User: The target is a four helix bundle protein from Chitinophagaceae.

Target: MSRGLEQDIINREYISQLIRSAGSVAANYIEANDKLGDKDLRFKIKISKKEAKECILWLKHILTYDNEQLENERIALLKEADELMKILAAILRRLGA

Starting binder: MEKKVFRILARFLSRVLRLAEILYDQIAERNGGSPEQRERAAEIREFLEELAPLAEEARARAQ

Computed backbone of the complex, before any changes:
Amino acid sequence: MSRGLEQDIINREYISQLIRSAGSVAANYIEANDKLGDKDLRFKIKISKKEAKECILWLKHILTYDNEQLENERIALLKEADELMKILAAILRRLGA
Amino acid sequence: MEKKVFRILARFLSRVLRLAEILYDQIAERNGGSPEQRERAAEIREFLEELAPLAEEARARAQ
Repeated sequence: MSRGLEQDIINREYISQLIRSAGSVAANYIEANDKLGDKDLRFKIKISKKEAKECILWLKHILTYDNEQLENERIALLKEADELMKILAAILRRLGA
Repeated sequence: MEKKVFRILARFLSRVLRLAEILYDQIAERNGGSPEQRERAAEIREFLEELAPLAEEARARAQ
């Protein structure tokens, strides 16, 4: 198996994991937003925050194949995932107080 | 408050969708569109299709 094929197999996994994590951030936050009782609320937001942190991990490993525009987009997404993680952390602190 | 999170989510999800779609197309081009690569593309496309409605819902809630 050529080295380029191995990189592509691994990169597909990183992309797949990013998609799963990104979806989970949204799905868990939406569920938290829809709940009236508070016992699941903090738990769902914790999961959402954890998944935002996982997005950062996957984005750090994704290969953009020397494409400048894709690399800039990856970096921008890293900043947005970090922003999401920080906002979700702030919400958790309010709920814990 | 809550609308701010949904605005960020909508933008984030939309950009993830675009990045993933472009990168997957680039991988397929690098491999000449082999049957194996086309099968894996279909698998990723299912994930992208699951993500798009979430992006739309986040956008709606950001209103």

Expert: All structures and outcomes here are model predictions, untested by experiment.

User: What do the binder mutations Phe6Val, Gln26Phe and Ile27Gln do in helix 1?

Expert: Phe6 touches target Tyr29, Ile30 and Asn33; Gln26 and Ile27 share target Tyr65. The calculation strongly disfavors this step. Phe26 and Gln27 both make new contacts, but Val6 only grazes Tyr29, so lost aromatic packing may contribute.

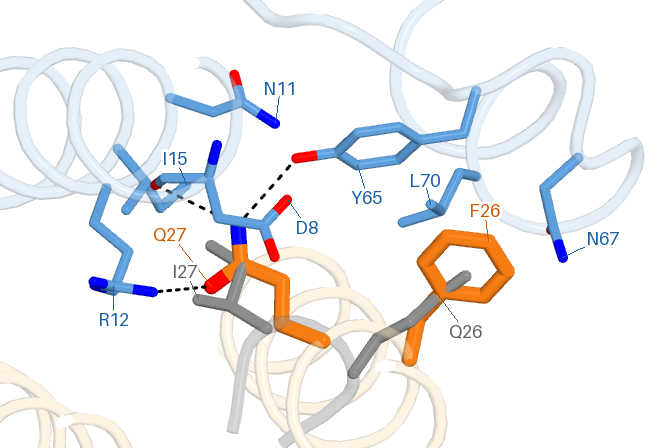
Ile27Gln and Gln26Phe near target Asp8, Arg12 and Tyr65, with old side chains gray, new ones orange and target residues blue. Only one of the repeated predictions is pictured each time, with dashes for its possible hydrogen bonds; the description keeps to bonds found in a majority of the models.

User: What about Ile8His, Arg15Tyr and Arg61Tyr?

Expert: Ile8 meets target Glu83 and Leu84, while Arg15 forms salt bridges with target Glu73 and Glu80, and Arg61, in helix 2, with Asp34. This variant is predicted to bind more weakly. His8 and Tyr61 gain hydrogen bonds, probably too little to replace those bridges.

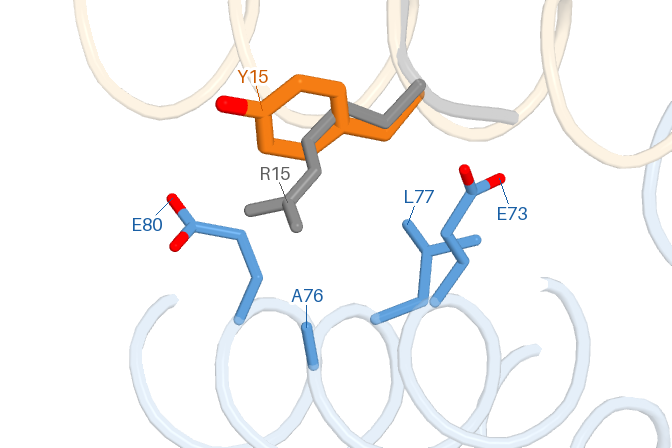
Arg15Tyr near target Glu73, Leu77 and Glu80.

User: And Glu29Arg?

Expert: Glu29, in helix 1, has no steady target contact. Predicted binding is about the same, so the parent stays. Arginine finds no partner either, which likely makes the charge reversal harmless.

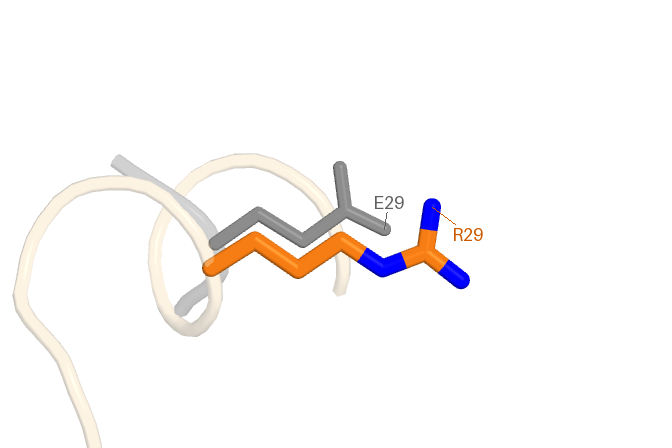
Glu29Arg, with no target residue nearby.

User: How do Arg11Asp, Arg30Gln and Arg61Ile fare?

Expert: These arginines pair with target Glu80, Asp8 and Asp34, respectively. The step is predicted to destabilize the complex. Ile61 still touches target Ile30, but the salt bridges vanish, suggesting that these acidic sites prefer positive partners.

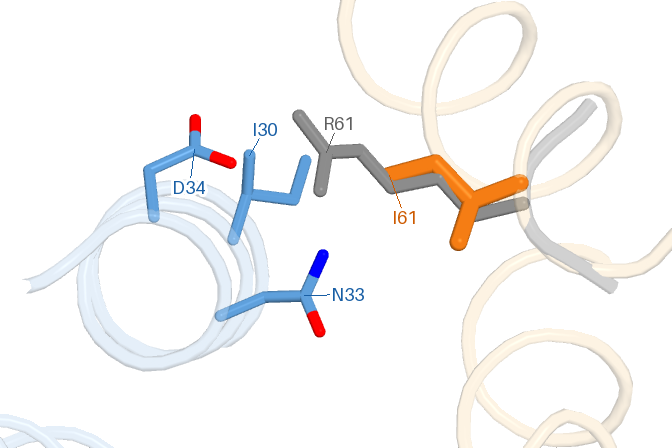
Arg61Ile near target Ile30 and Asp34.

User: What does Phe6Tyr do?

Expert: Phe6 rests against target Tyr29, Ile30 and Asn33. The calculation is essentially indifferent, and the parent stays. Tyrosine hydrogen-bonds to Asn33 and keeps the ring packing, which may be what matters here.

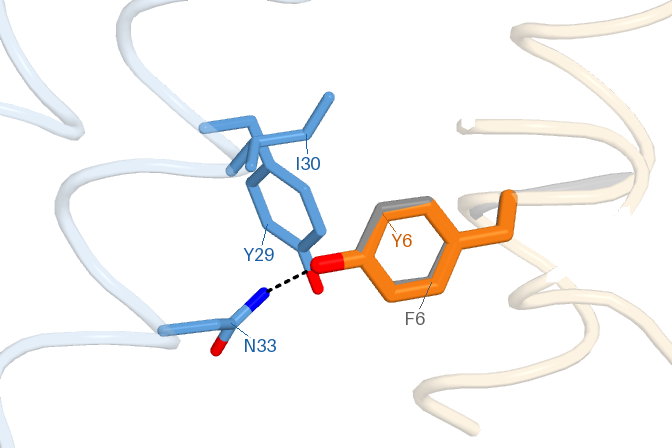
Phe6Tyr near target Tyr29, Ile30 and Asn33.

User: And Phe6Val with Ile8Tyr and Phe47Tyr?

Expert: Phe6 covers the target's Tyr29 patch, Ile8 its Glu83 and Leu84, and Phe47, in helix 2, its Ile19 and Arg20. This is expected to be a much weaker binder. Tyr8 adds hydrogen bonds to target Glu80, but Val6 loses target Ile30 and Asn33, again implicating the missing ring without isolating it.

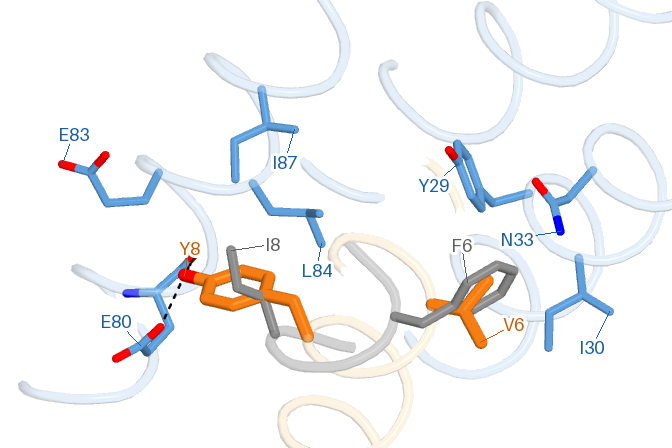
Ile8Tyr and Phe6Val near target Tyr29, Glu80 and Leu84.

User: What about Leu19Phe, Leu23Asn and Phe47Arg?

Expert: Leu19 touches target Leu70 and Leu77; Leu23, target Ile15, Tyr65 and Leu70; Phe47, target Ile19 and Arg20. The variant is predicted to bind more tightly and becomes the parent. Phe19 reaches further, to target Leu18, Leu59 and Ile62. Asn23 hydrogen-bonds to the target's loop backbone at Leu63, and Arg47 to target Ser16. Fuller hydrophobic packing and polar pairing may both help.

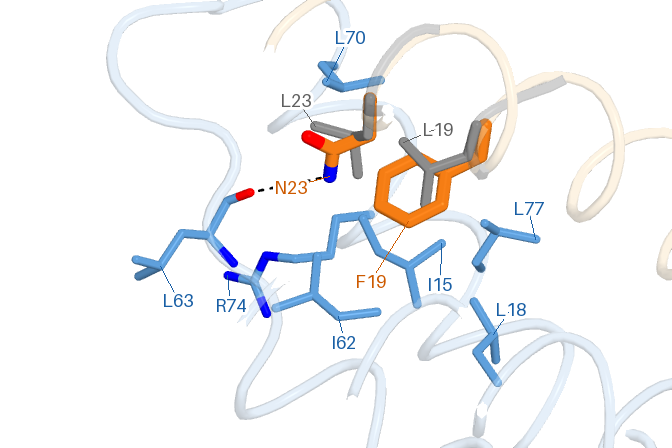
Leu19Phe and Leu23Asn near target Leu18, Ile62 and Leu63.

User: From there, what do Leu13Pro, Phe19Leu and Asn23Ala do?

Expert: Leu13 touches target Ala22, while Phe19 and Asn23 hold the contacts just described. The calculation strongly disfavors this step. Pro13 loses contact, Leu19 fills less of the pocket, and Ala23 cannot make the hydrogen bond. Proline probably also distorts helix 1.

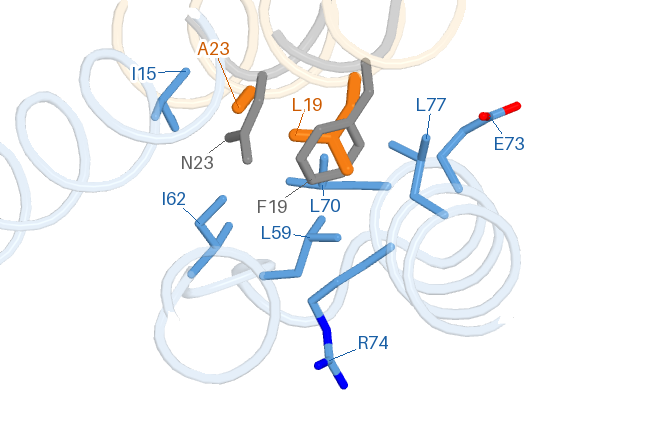
Phe19Leu and Asn23Ala near target Ile15, Ile62 and Leu70.

User: And Arg30Asn alone?

Expert: Arg30 pairs with target Asp8 and leans on target Tyr65. The mutant is predicted to bind more weakly. Asn30 loses both, and binder Gln26 loses its hydrogen bonds to the target loop. Asparagine likely lacks the necessary reach and charge.

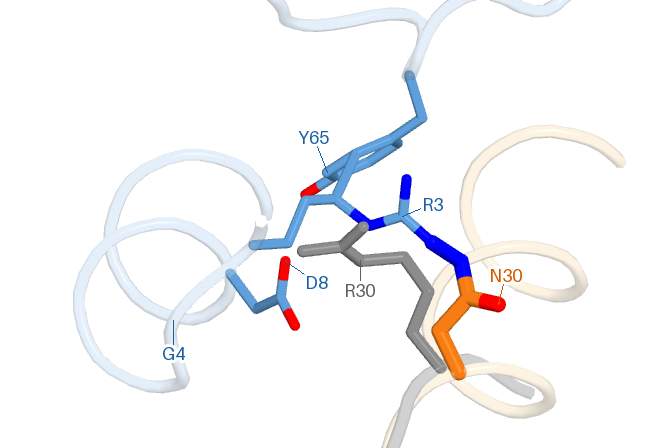
Arg30Asn near target Arg3, Asp8 and Tyr65.

User: How about Leu13Arg, Gln26Tyr and Ile27Arg?

Expert: Leu13 meets target Ala22, Gln26 hydrogen-bonds to target Thr64 and Asn67, and Ile27 lies near target Asp8 and Arg12. The step is predicted to destabilize the complex greatly. Arg13 shifts to target Gly23, Tyr26 loses the hydrogen bonds, and Arg27 takes over Asp8 from binder Arg30, so its salt bridge may add little.

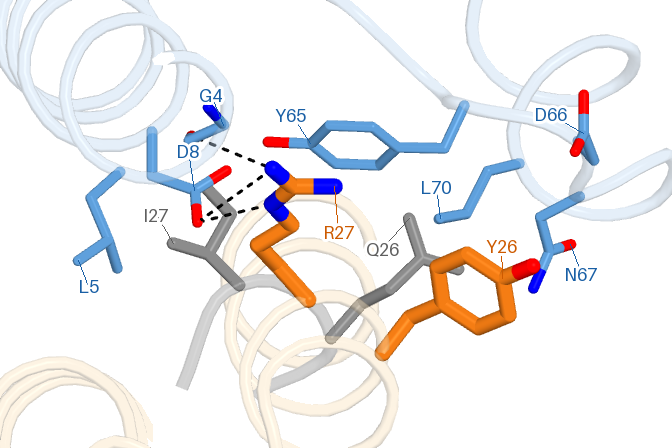
Ile27Arg and Gln26Tyr near target Asp8, Tyr65 and Asn67.

User: What of Phe12Val, Asn31Phe and Arg61Met?

Expert: Phe12 nestles among target Ala22, Cys55, Leu77, Glu80, Ala81 and Leu84. Asn31 hydrogen-bonds to target Asp8, and Arg61 pairs with target Asp34. This is expected to be a weaker binder. Val12 reaches only Glu80 and both polar links disappear; any of these losses could contribute.

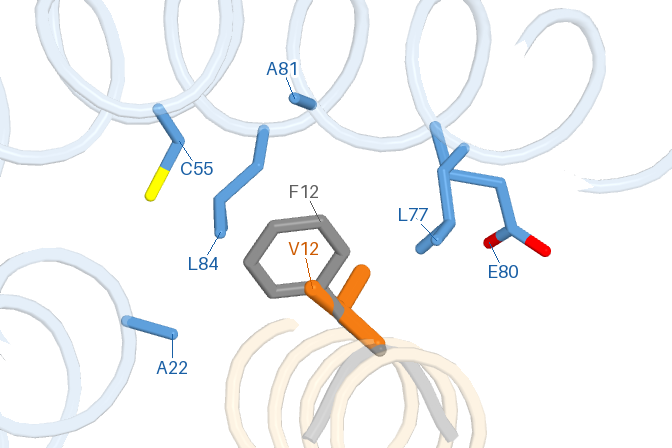
Phe12Val near target Ala22, Cys55 and Leu84.

User: And Leu48Val?

Expert: Leu48, in helix 2, touches target Ile19. The mutation is predicted to stabilize the complex and is carried forward. Val48 has no steady target contact, but binder Val16 and Leu17 now meet Ile19. The smaller residue may let helix 1 settle closer, though other contacts are lost and the cause is uncertain.

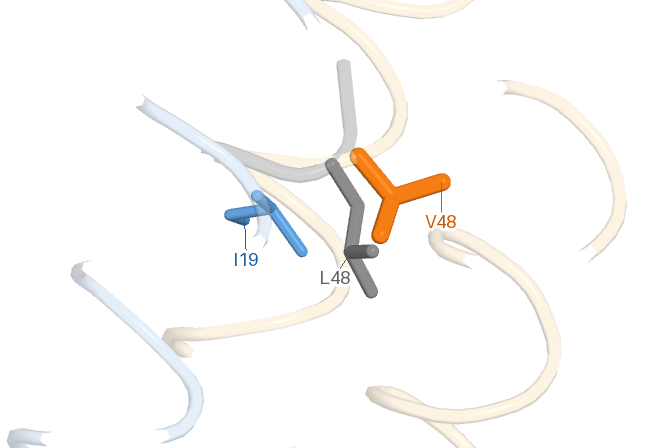
Leu48Val near target Ile19.

User: What do Arg15Lys, Phe19Leu and Arg47Lys do?

Expert: Arg15 bridges target Glu73 and Glu80, Phe19 fills its pocket, and Arg47 hydrogen-bonds to target Ser16. The variant is predicted to bind far more weakly. Lys15 bridges only Glu80, Leu19 touches only target Leu77, and Lys47 loses the hydrogen bonds. Preserving charge and hydrophobicity seems insufficient without the shapes.

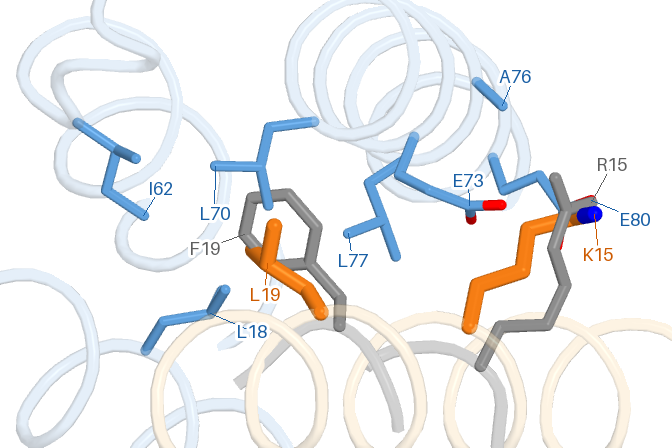
Phe19Leu and Arg15Lys near target Glu73, Leu77 and Glu80.

User: How does Tyr24Ala fare?

Expert: Tyr24, in helix 1, touches target Ile15 and hydrogen-bonds to the backbone of target Arg12. Predicted binding hardly changes, so the parent stays. Ala24 merely brushes Ile15; small packing shifts elsewhere may compensate.

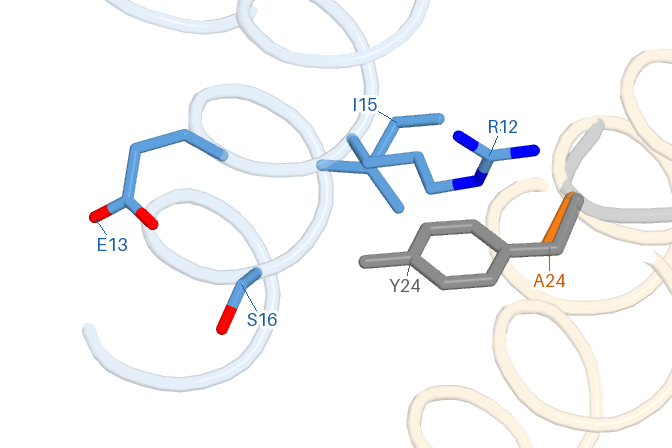
Tyr24Ala near target Arg12 and Ile15.

User: And Glu2Leu, Arg15Ser and Gln26Thr?

Expert: Glu2 grazes target Tyr29 and Asn33, Arg15 bridges target Glu73 and Glu80, and Gln26 bonds to target Thr64 and Asn67. The calculation strongly disfavors this step. Leu2 remains peripheral, while Ser15 touches target Leu77 and Thr26 target Tyr65, both probably too short for the old polar links.

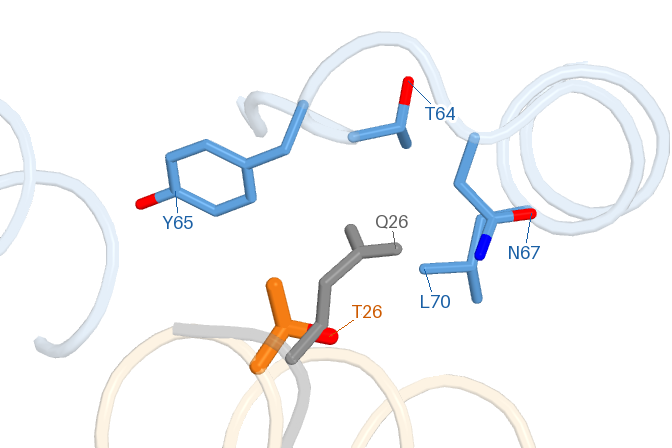
Gln26Thr near target Thr64, Tyr65 and Asn67.

User: What about Ala20Ile, Arg30Met and Arg40Glu?

Expert: Ala20 skims target Ile15 and Ile19, Arg30 rests on target Tyr65, and Arg40 sits beside the like-charged target Arg12. This is expected to be a much weaker binder. Yet Ile20 packs more closely, Met30 keeps Tyr65, and Glu40 pairs with Arg12. These contacts don't explain the result, though crowding at position 20 is possible.

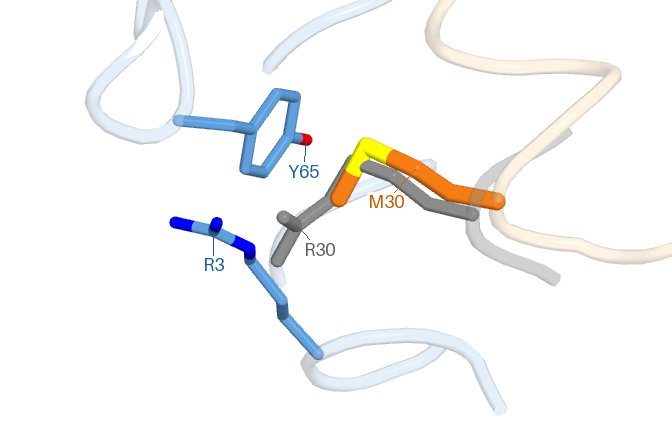
Arg30Met near target Arg3 and Tyr65.

User: And Ile22Asp?

Expert: Ile22, in helix 1, touches target Leu70. The calculation shows no clear preference, so the parent stays. Asp22 scarcely reaches Leu70 and binder Asn23 loses its hydrogen bond, suggesting that neither contact is essential.

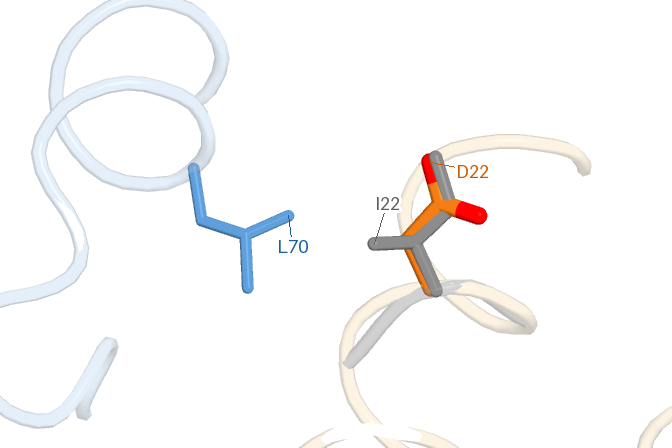
Ile22Asp near target Leu70.

User: Which design comes out best, and what does this target want?

Expert: The best carries Leu19Phe, Leu23Asn, Phe47Arg and Leu48Val, and is predicted to bind more tightly than the start, in a confidently modelled complex.

Final binder: MEKKVFRILARFLSRVLRFAEINYDQIAERNGGSPEQRERAAEIRERVEELAPLAEEARARAQ

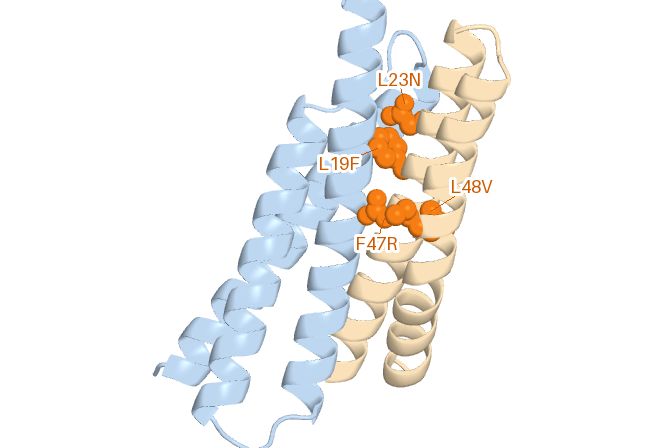
The final complex, with the target pale blue, the binder pale orange and the mutated side chains as orange spheres.

The predictions favor aromatic rings along binder helix 1: phenylalanine or tyrosine at 6, and phenylalanine in the hydrophobic pockets at 12 and 19. Around them, they favor arginines at 11, 15, 30 and 61 facing the target's acidic residues, Asn23 and Gln26 along its loop, Arg47 at its Ser16, and the smaller valine at 48. Binder positions 22, 24 and 29 tolerate the changes tried.

They disfavor variants that shrink the rings, remove those arginines, replace Gln26 or put proline in helix 1. Only Leu48Val and Arg30Asn isolate a gain or a loss, so the other preferences are inferred from combined mutations.